Antibody Fv variants against an Actinomycetes Fido domain-containing protein

The target is a Fido domain-containing protein from Actinomycetes: MIEYLTVEDLLALAEDLRVPKIRDLGLLDSAAHRPQVSLMGQDAYPTLHEKAAVLLESVVRNHPLIDGNKRLSWMATFVFYGLNGHDLDAPEDDAYDLVIAMSTGSRTYQDASVELARWAKPLG

The starting Fv, with heavy (HC) and light (LC) chains each numbered sequentially, is: VH: QVQLQESGPGLVKPSQTLSLTCSFSGFSISDYYQNWGWIRQPSGKGLEWLAHIETDDYKPYNPSLKSRLTISKDTSKNQVSLKITSVTAADTAVYFCAHRYEDITAYAYWGQGTLVTVSS VL: DIQMTQSTSSLSASVGDRVTITCRASQSIDGELNWYQQKPGKAVKLLIYSTDELQSGVPSRFSGSGSGTDYTLTISSLQQEDFATYFCQQSYKPDRTFGQGTKLEIK

Predicted structure:
């Protein structure tokens, strides 16, 4: 069973990053919920990596915070993998490039899920 | 060391477009999570924030001026630019560019400013 | 949007004095208040960010305090080089607004 971050979890991560100022709490909640969205009775994002990718995309694109949305998007993704038994072992430059590409819309969440899958390592 | 240098036309006629460029040295435009801002100061007055641009091209503008402002960056030249359309005498000011890393919300590095006068 | 008010536009003081400059926001800014120093012909210098965080290279005689809507910059023992104009600035919202400035002059 996949463990999902709540809006309260995202707020706690924003506090840890020292960017706790909320622009729109509804957009933050929407980002937290997107990975578990169901369409026509089926999981809209069926794989762990697709769920991680849409979490990242929603945080960075929805702009729910006054500042720090890009950093929160990566931290949330990292923590999401940790909750689900994976370490996210990405080179810093590649992780940064992915966050920027997702923010600008130059990569799809499907492309991002492939990249995240390569970096995700089972804990154990 | 980090340096910022504004470049502008000096004199602009009313109704024309004012174009400003900020050039950087001492840090890479490709460093993580950066923010470049433009601030102006009319003679004898306070500072007025105009706009900023982030590494991912997120571009907040001063709401009172938004319809006339365009900010952009050119990563290959280490430059940030600002355009102000339909200028009037009220746009006469010293224009500063400034920089911050996003983990600190204040502008840590500023240029020396460039004076732009709008006159017939 | 958020208006920043520095109630004193000019302040006279002598070398060695303790000087306090105040800044008030039109709404709570939750500690997102920065202080800058401006001297003629020089780049603006960041002194204090986030209410009380001293920027690297700034002398320890500068300090900041405050919360909610009310903030202060304090210079504990004024030096010759501290005669300048001081601006507060909120960074709580992206449309960063400045106070109108307080000019600190030699008495």
């Amino acid at each position: 069973m996949i463990e999902y971050l709540t809006v309260e979890d995202l707020l706690a991560l924003a506090e840890d990053l020292r960017v706790p100022k909320i622009r729109d709490l509804g957009l933050l909640d929407s980002a937290a919920h997107r990975p578990q969205v169901s369409l026509m009775g089926q999981d809209a994002y069926p794989t762990l990596h697709e769920k991680a990718a849409v979490l990242l995309e929603s945080v960075v694109r929805n702009h729910p915070l006054i500042d720090g949305n890009k950093r929160l998007s990566w931290m949330a993704t990292f923590v999401f993998y940790g909750l689900n038994g994976h370490d996210l072992d990405a080179p810093e430059d590649d992780a940064y490039d992915l966050v920027i590409a997702m923010s600008t819309g130059s990569r799809t969440y499907q492309d991002a899920s492939v990249e995240l899958a390569r970096w995700a390592k089972p804990l154990g | 060391q980090v340096q910022l240098q504004e470049s502008g036309p000096g004199l602009v006629k009313p109704s024309q477009t004012l174009s400003l460029t900020c050039s950087f040295s001492g840090f890479s435009i490709s460093d993580y999570y950066q923010n470049w801002g433009w601030i102006r100061q009319p003679s004898g007055k306070g500072l007025e924030w105009l706009a900023h641009i982030e590494t991912d091209d997120y571009k907040p503008y001063n709401p009172s001026l938004k319809s006339r402002l365009t900010i952009s960056k050119d990563t290959s030249k280490n430059q940030v630019s600002l355009k102000i359309t339909s200028v009037t005498a009220a746009d006469t000011a010293v224009y500063f560019c400034a920089h911050r890393y996003e983990d600190i919300t204040a502008y840590a590095y500023w240029g020396q400013g460039t004076l732009v006068t709008v006159s017939s | 949007d958020i208006q920043m008010t520095q109630s004193t536009s000019s302040l006279s003081a002598s070398v060695g004095d303790r000087v306090t400059i105040t800044c008030r926001a039109s709404q709570s800014i939750d500690g997102e208040l920065n202080w800058y120093q401006q001297k003629p012909g020089k780049a603006v210098k960041l002194l204090i960010y986030s209410t009380d965080e001293l920027q690297s290279g700034v002398p320890s005689r500068f300090s900041g305090s405050g919360s909610g809507t009310d903030y202060t910059l304090t210079i504990s023992s004024l030096q010759q080089e501290d005669f300048a104009t001081y601006f507060c600035q909120q960074s709580y919202k992206p449309d960063r607004t400045f106070g109108q400035g307080t000019k600190l002059e030699i008495k």

All structures and binding outcomes described here are computed predictions, not measurements.

With LC p.Pro94Ile in the binder, predicted binding to the target goes up. This CDR-L3 position rests against target Ile66 as either proline or isoleucine. The branched side chain probably makes a better hydrophobic fit to that loop residue, and the variant becomes the baseline.

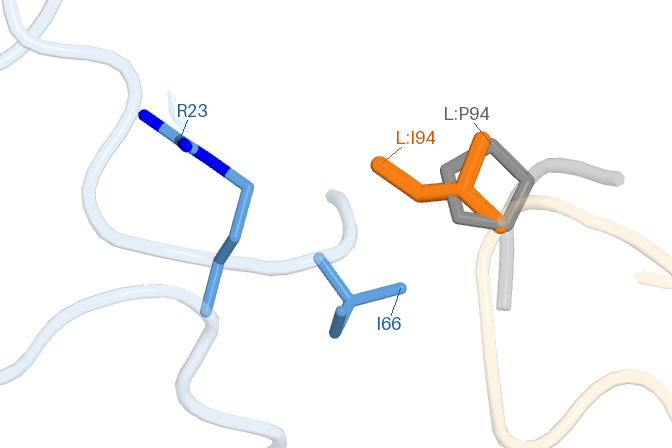
LC p.Pro94Ile is shown near target Arg23 and Ile66, with the old side chain gray, the new one orange and target residues blue. Only one of the repeated predictions is pictured each time, with dashes for its possible hydrogen bonds; the description keeps to bonds found in a majority of the models.

If HC p.Asp103Glu is made, the Fv is predicted to bind about equally well. Either acid at this CDR-H3 position only grazes target Arg71. Elsewhere, HC Tyr33 gains contact with target Ile100, while LC Asp30 loses its salt bridge to target Lys21. The baseline keeps aspartate.

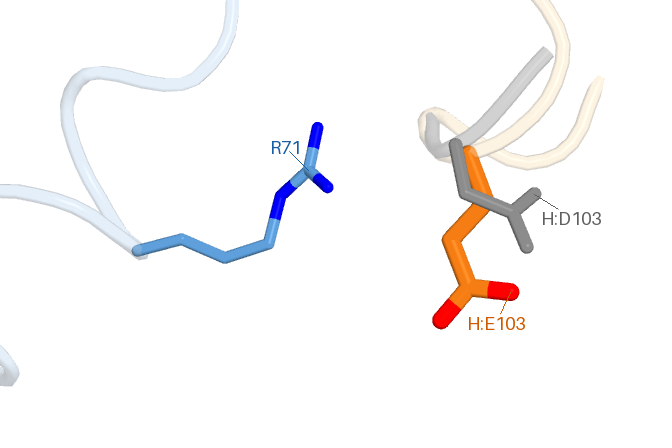
HC p.Asp103Glu is shown beside target Arg71.

As for HC p.Asp56Gln, the modelled binder holds the target far more loosely. In CDR-H2, the aspartate forms a salt bridge with target Lys70 and a hydrogen bond with target Ser103. Glutamine is neutral and longer, which probably disrupts this arrangement, although the variant has no reliable pose to inspect. It is discarded.

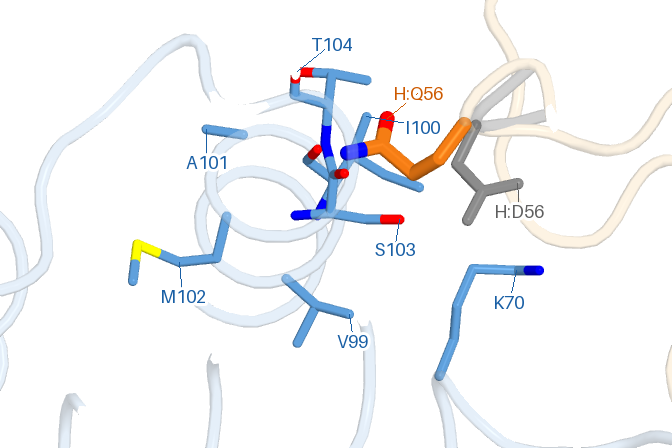
HC p.Asp56Gln is overlaid on the baseline pose near target Lys70, Ile100 and Ser103.

The same position is changed by HC p.Asp56Tyr, and the predicted outcome is a large decline. The complex cannot be modelled with confidence. A bulky, uncharged ring is presumably a poor substitute for a compact acid between target Lys70 and Ser103, and aspartate stays.

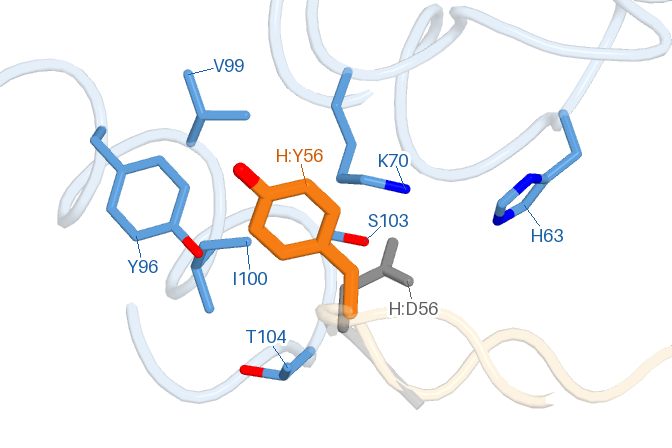
HC p.Asp56Tyr is overlaid on the baseline pose near target His63, Lys70 and Ser103.

If HC p.Tyr32Asn is introduced, binding is expected to weaken. The CDR-H1 tyrosine lies against target Glu92, Asp93 and Tyr96 and hydrogen bonds to that aspartate. The new contacts are uncertain, but asparagine may be too short to cover this helical surface. The baseline is unchanged.

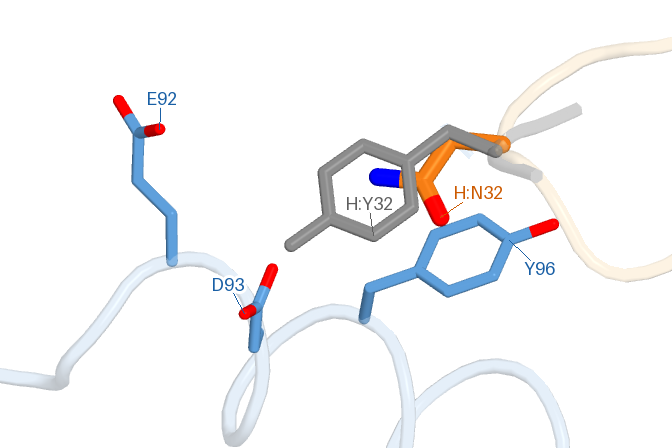
HC p.Tyr32Asn is shown with target Glu92, Asp93 and Tyr96.

With HC p.Asp56Asn, HC p.Arg100Thr and LC p.Ile94Trp together, predicted binding goes down sharply. The replacements remove the charges that pair with target Lys70 and Asp67 and enlarge the side chain facing target Ile66. No dependable pose emerges, and the loss cannot be assigned to any one replacement. None is kept.

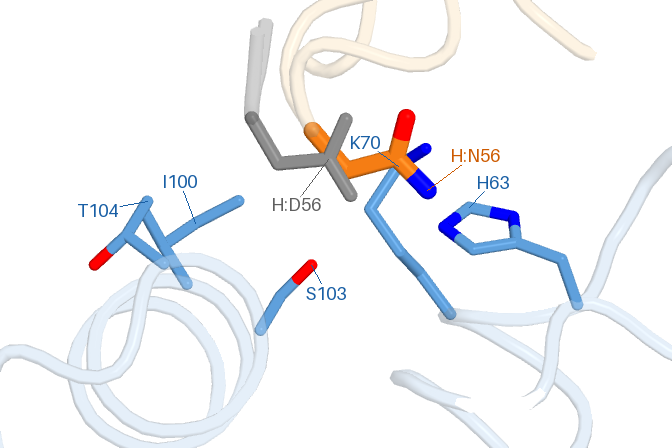
HC p.Asp56Asn is overlaid on the baseline pose near target Lys70, Ile100 and Ser103.

If HC p.Glu102Tyr is made, the Fv is predicted to bind far worse. The CDR-H3 glutamate pairs with target Lys70 and hydrogen bonds through its backbone to target Arg71, although it sits near the like charge of target Asp67. The variant's placement is unresolved, but losing the salt bridge appears to outweigh any relief of repulsion. Glutamate is retained.

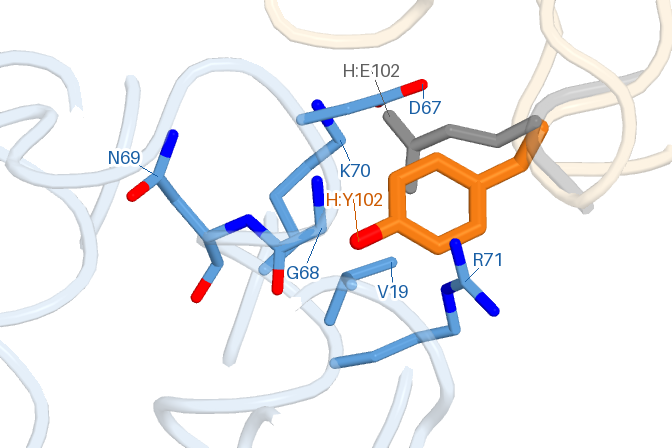
HC p.Glu102Tyr is overlaid on the baseline pose near target Asp67, Lys70 and Arg71.

For the combination of HC p.Asp31Leu, HC p.Arg100Asn and LC p.Tyr92Phe, computed binding is much looser. In the baseline, HC Asp31 only brushes target Tyr96, HC Arg100 pairs with target Asp67, and LC Tyr92 leans on target Lys21. The missing arginine is a plausible cause, but the replacements are not separated and the new pose is unreliable. The set is dropped.

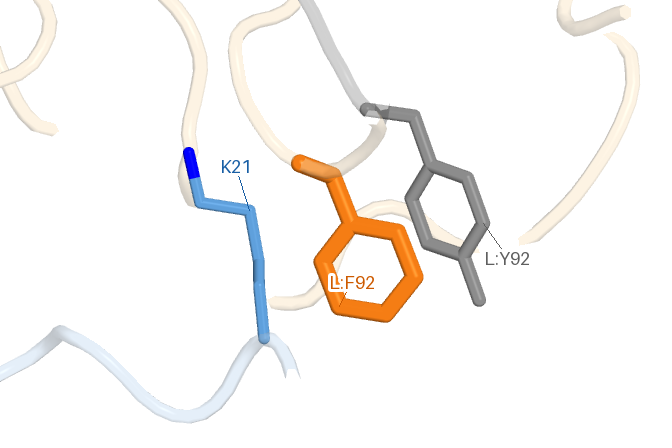
LC p.Tyr92Phe is shown beside target Lys21.

A single change is made, HC p.Arg100Tyr, and the predicted outcome is a steep decline. No trustworthy structure results, but tyrosine cannot reproduce the salt bridge from CDR-H3 to target Asp67. Together with the combinations that put threonine or asparagine here, this suggests that the position needs its positive charge. Arginine remains.

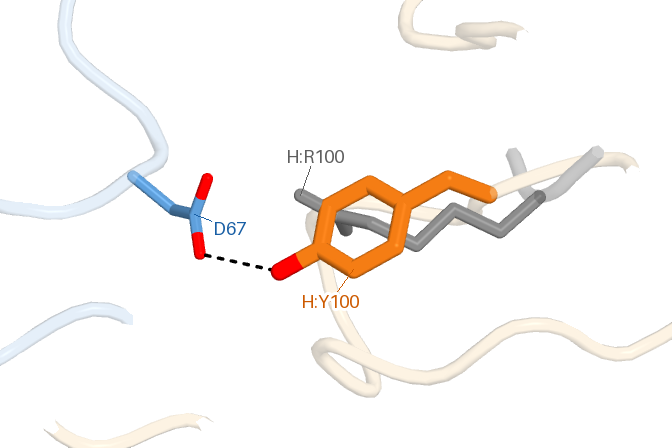
HC p.Arg100Tyr is shown beside target Asp67.

If HC p.Tyr33Trp is introduced, binding is predicted to weaken. The larger CDR-H1 ring keeps the contacts with target Lys70, Arg71 and Tyr96 and also reaches target Val99, while HC Thr55 gains contact with target Ile100. These added contacts do not explain the decline. The baseline keeps tyrosine.

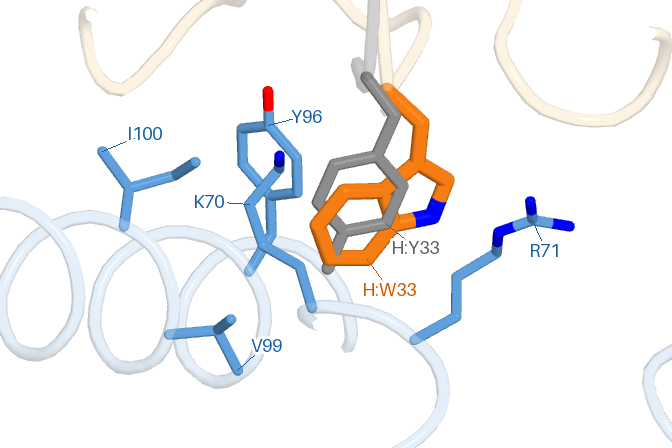
HC p.Tyr33Trp is shown with target Lys70, Arg71, Tyr96 and Val99.

With HC p.Tyr32Arg, LC p.Glu32Phe and LC p.Tyr92Phe together, predicted binding goes up. HC Arg32 gives up the tyrosine's contact with target Glu92, stays against target Asp93 and Tyr96, and forms salt bridges with target Asp93 and Asp97. In CDR-L1, LC Phe32 lies along target Arg18, Val19 and Pro20, whereas the glutamate meets target Lys21. LC Phe92 maintains its position's contact with that lysine.

The pose also shifts. HC Tyr33 leaves target Arg71 and hydrogen bonds to target Asp93, and HC Thr55 gains packing and a hydrogen bond with target Tyr96. HC Glu102 is no longer close to target Asp67, and LC Asp30 loses its salt bridge to target Lys21. Charge pairing on the acidic helix and nonpolar packing on the loop may both contribute, but neither is isolated. All three replacements enter the baseline.

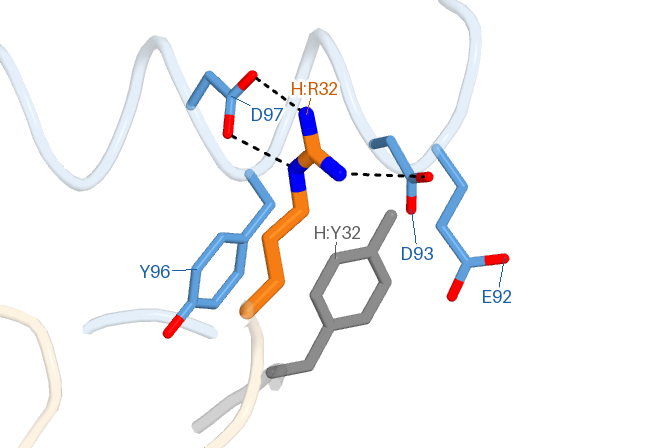
HC p.Tyr32Arg is shown with target Glu92, Asp93, Tyr96 and Asp97.

If HC p.Arg32Thr is made, the Fv is expected to bind far worse. Threonine loses the salt bridges to target Asp93 and Asp97 and scarcely reaches target Tyr96. HC Tyr33 now meets target Lys70 and Arg71 but loses its hydrogen bonds to target Asp93 and Tyr96, and HC Thr55 loses its own to the latter. As with asparagine, a short side chain seems unable to hold this helix. Arginine is kept.

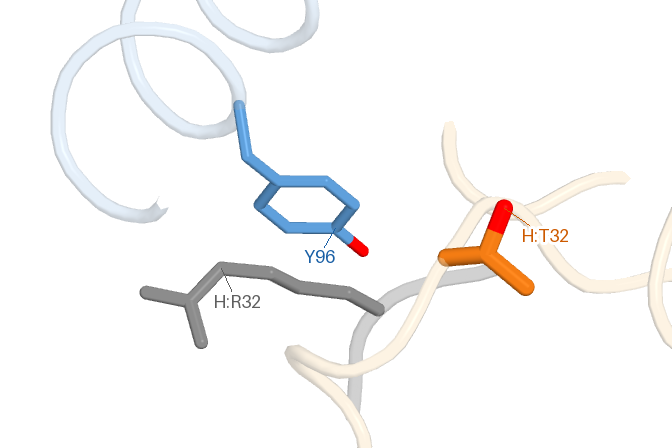
HC p.Arg32Thr is shown near target Tyr96, with the baseline overlaid on the variant's pose.

As for HC p.Thr55Tyr, the modelled binder holds the target much more loosely. The CDR-H2 threonine fits against target Tyr96 and Ile100, hydrogen bonding to the former. An aromatic ring probably overfills this space, though the variant cannot be placed with confidence. It is not carried forward.

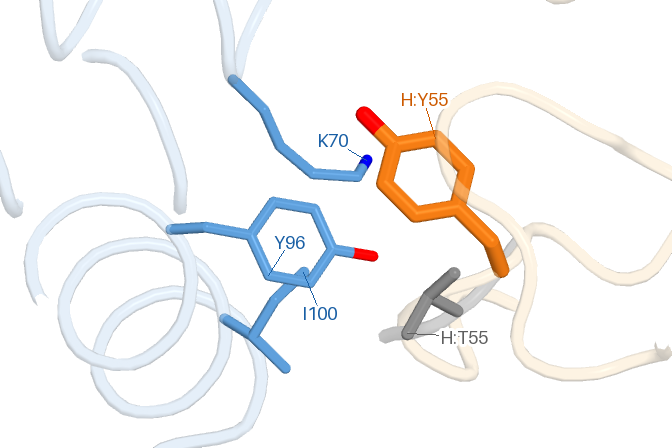
HC p.Thr55Tyr is shown with target Lys70, Tyr96 and Ile100.

The same position is changed by HC p.Thr55Val, and the predicted outcome is an improvement. Valine exchanges the hydroxyl for a methyl group, forfeiting the hydrogen bond but preserving contact with target Tyr96 and Ile100. This largely nonpolar patch appears to suit a small hydrophobic side chain. The variant becomes the baseline.

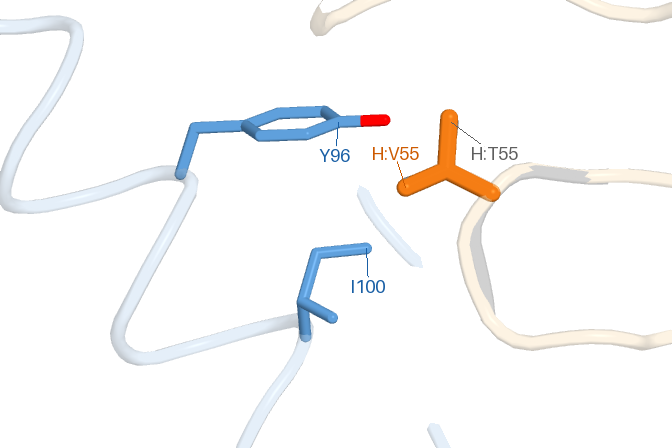
HC p.Thr55Val is shown with target Tyr96 and Ile100.

If LC p.Lys93Asp is introduced, binding is predicted to improve. Both side chains at this CDR-L3 position touch target Lys21, but aspartate adds a salt bridge to it. Exchanging a like charge for an opposite one probably accounts for the gain, and the replacement joins the baseline.

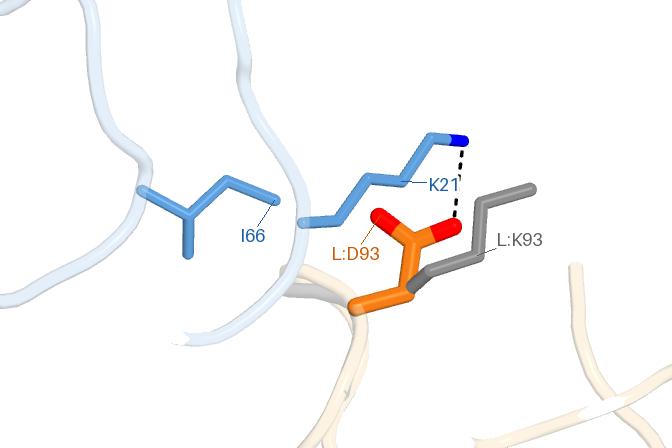
LC p.Lys93Asp is shown with target Lys21 and Ile66.

With HC p.Asp56Ile, LC p.Gly31Asn and LC p.Arg96Lys together, predicted binding goes down steeply. HC Ile56 still sits against target Lys70, Ile100 and Ser103 but lacks the aspartate's salt bridge and hydrogen bond. LC Lys96 loses the arginine's salt bridge to target Asp67 and only skims target Ile66, while LC position 31 remains marginal to target Arg18. Elsewhere, HC Tyr58 gains a hydrogen bond to the backbone of target Ile66, HC Arg100 nears the like charge of target Arg71, HC Glu102 trades contact with target Tyr96 for packing against target Lys70, and LC Phe32 leaves target Val19. The lost salt bridges are the likeliest cause, though their shares are unknown. The baseline stands.

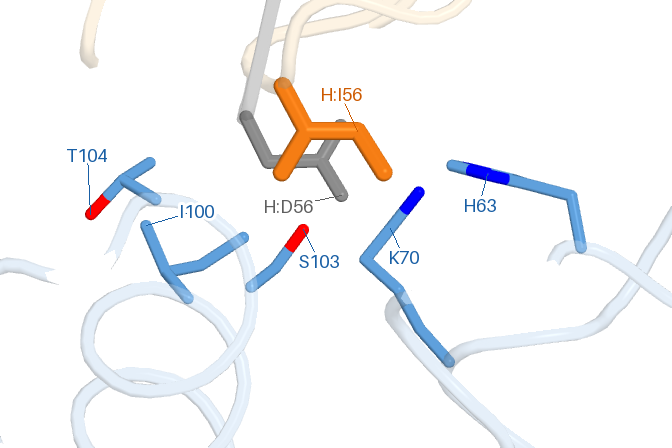
HC p.Asp56Ile is shown with target Lys70, Ile100 and Ser103.

The best design carries HC p.Tyr32Arg and p.Thr55Val with LC p.Glu32Phe, p.Tyr92Phe, p.Lys93Asp and p.Pro94Ile. Its interface is confidently modelled, and it is predicted to bind far better than the starting Fv.

Its sequence is: VH: QVQLQESGPGLVKPSQTLSLTCSFSGFSISDRYQNWGWIRQPSGKGLEWLAHIEVDDYKPYNPSLKSRLTISKDTSKNQVSLKITSVTAADTAVYFCAHRYEDITAYAYWGQGTLVTVSS VL: DIQMTQSTSSLSASVGDRVTITCRASQSIDGFLNWYQQKPGKAVKLLIYSTDELQSGVPSRFSGSGSGTDYTLTISSLQQEDFATYFCQQSFDIDRTFGQGTKLEIK

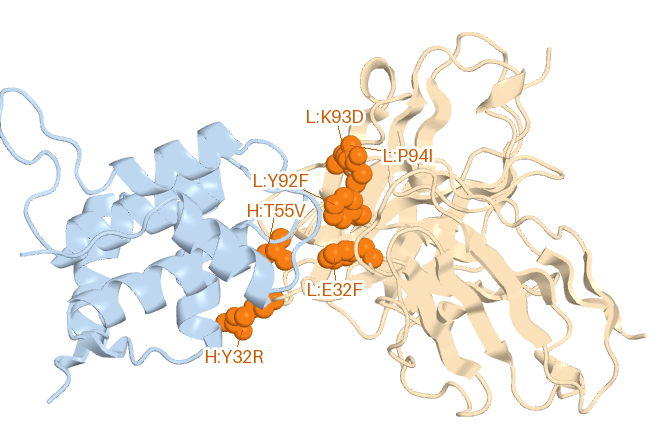
The whole final complex is shown with the target pale blue, the binder pale orange and side chains that differ from the start as orange spheres.

Against this target, the predictions favor matched charges. Target Lys70 calls for the acids HC Asp56 and Glu102, joined by HC Glu54, and target Asp67 pairs with HC Arg100 and LC Arg96. A long, basic side chain at HC position 32 suits target Asp93 and Asp97, and an acid at LC position 93 suits target Lys21. Around these pairs, the favored design uses fitted nonpolar groups: a small valine at HC position 55 on target Tyr96 and Ile100, isoleucine at LC position 94 on target Ile66, and phenylalanines at LC positions 32 and 92, tested only in combination, along the target loop from Arg18 to Lys21. The predictions disfavor neutral replacements of HC Asp56, Arg100 or Glu102, short side chains at HC position 32, and added bulk at HC positions 33 and 55.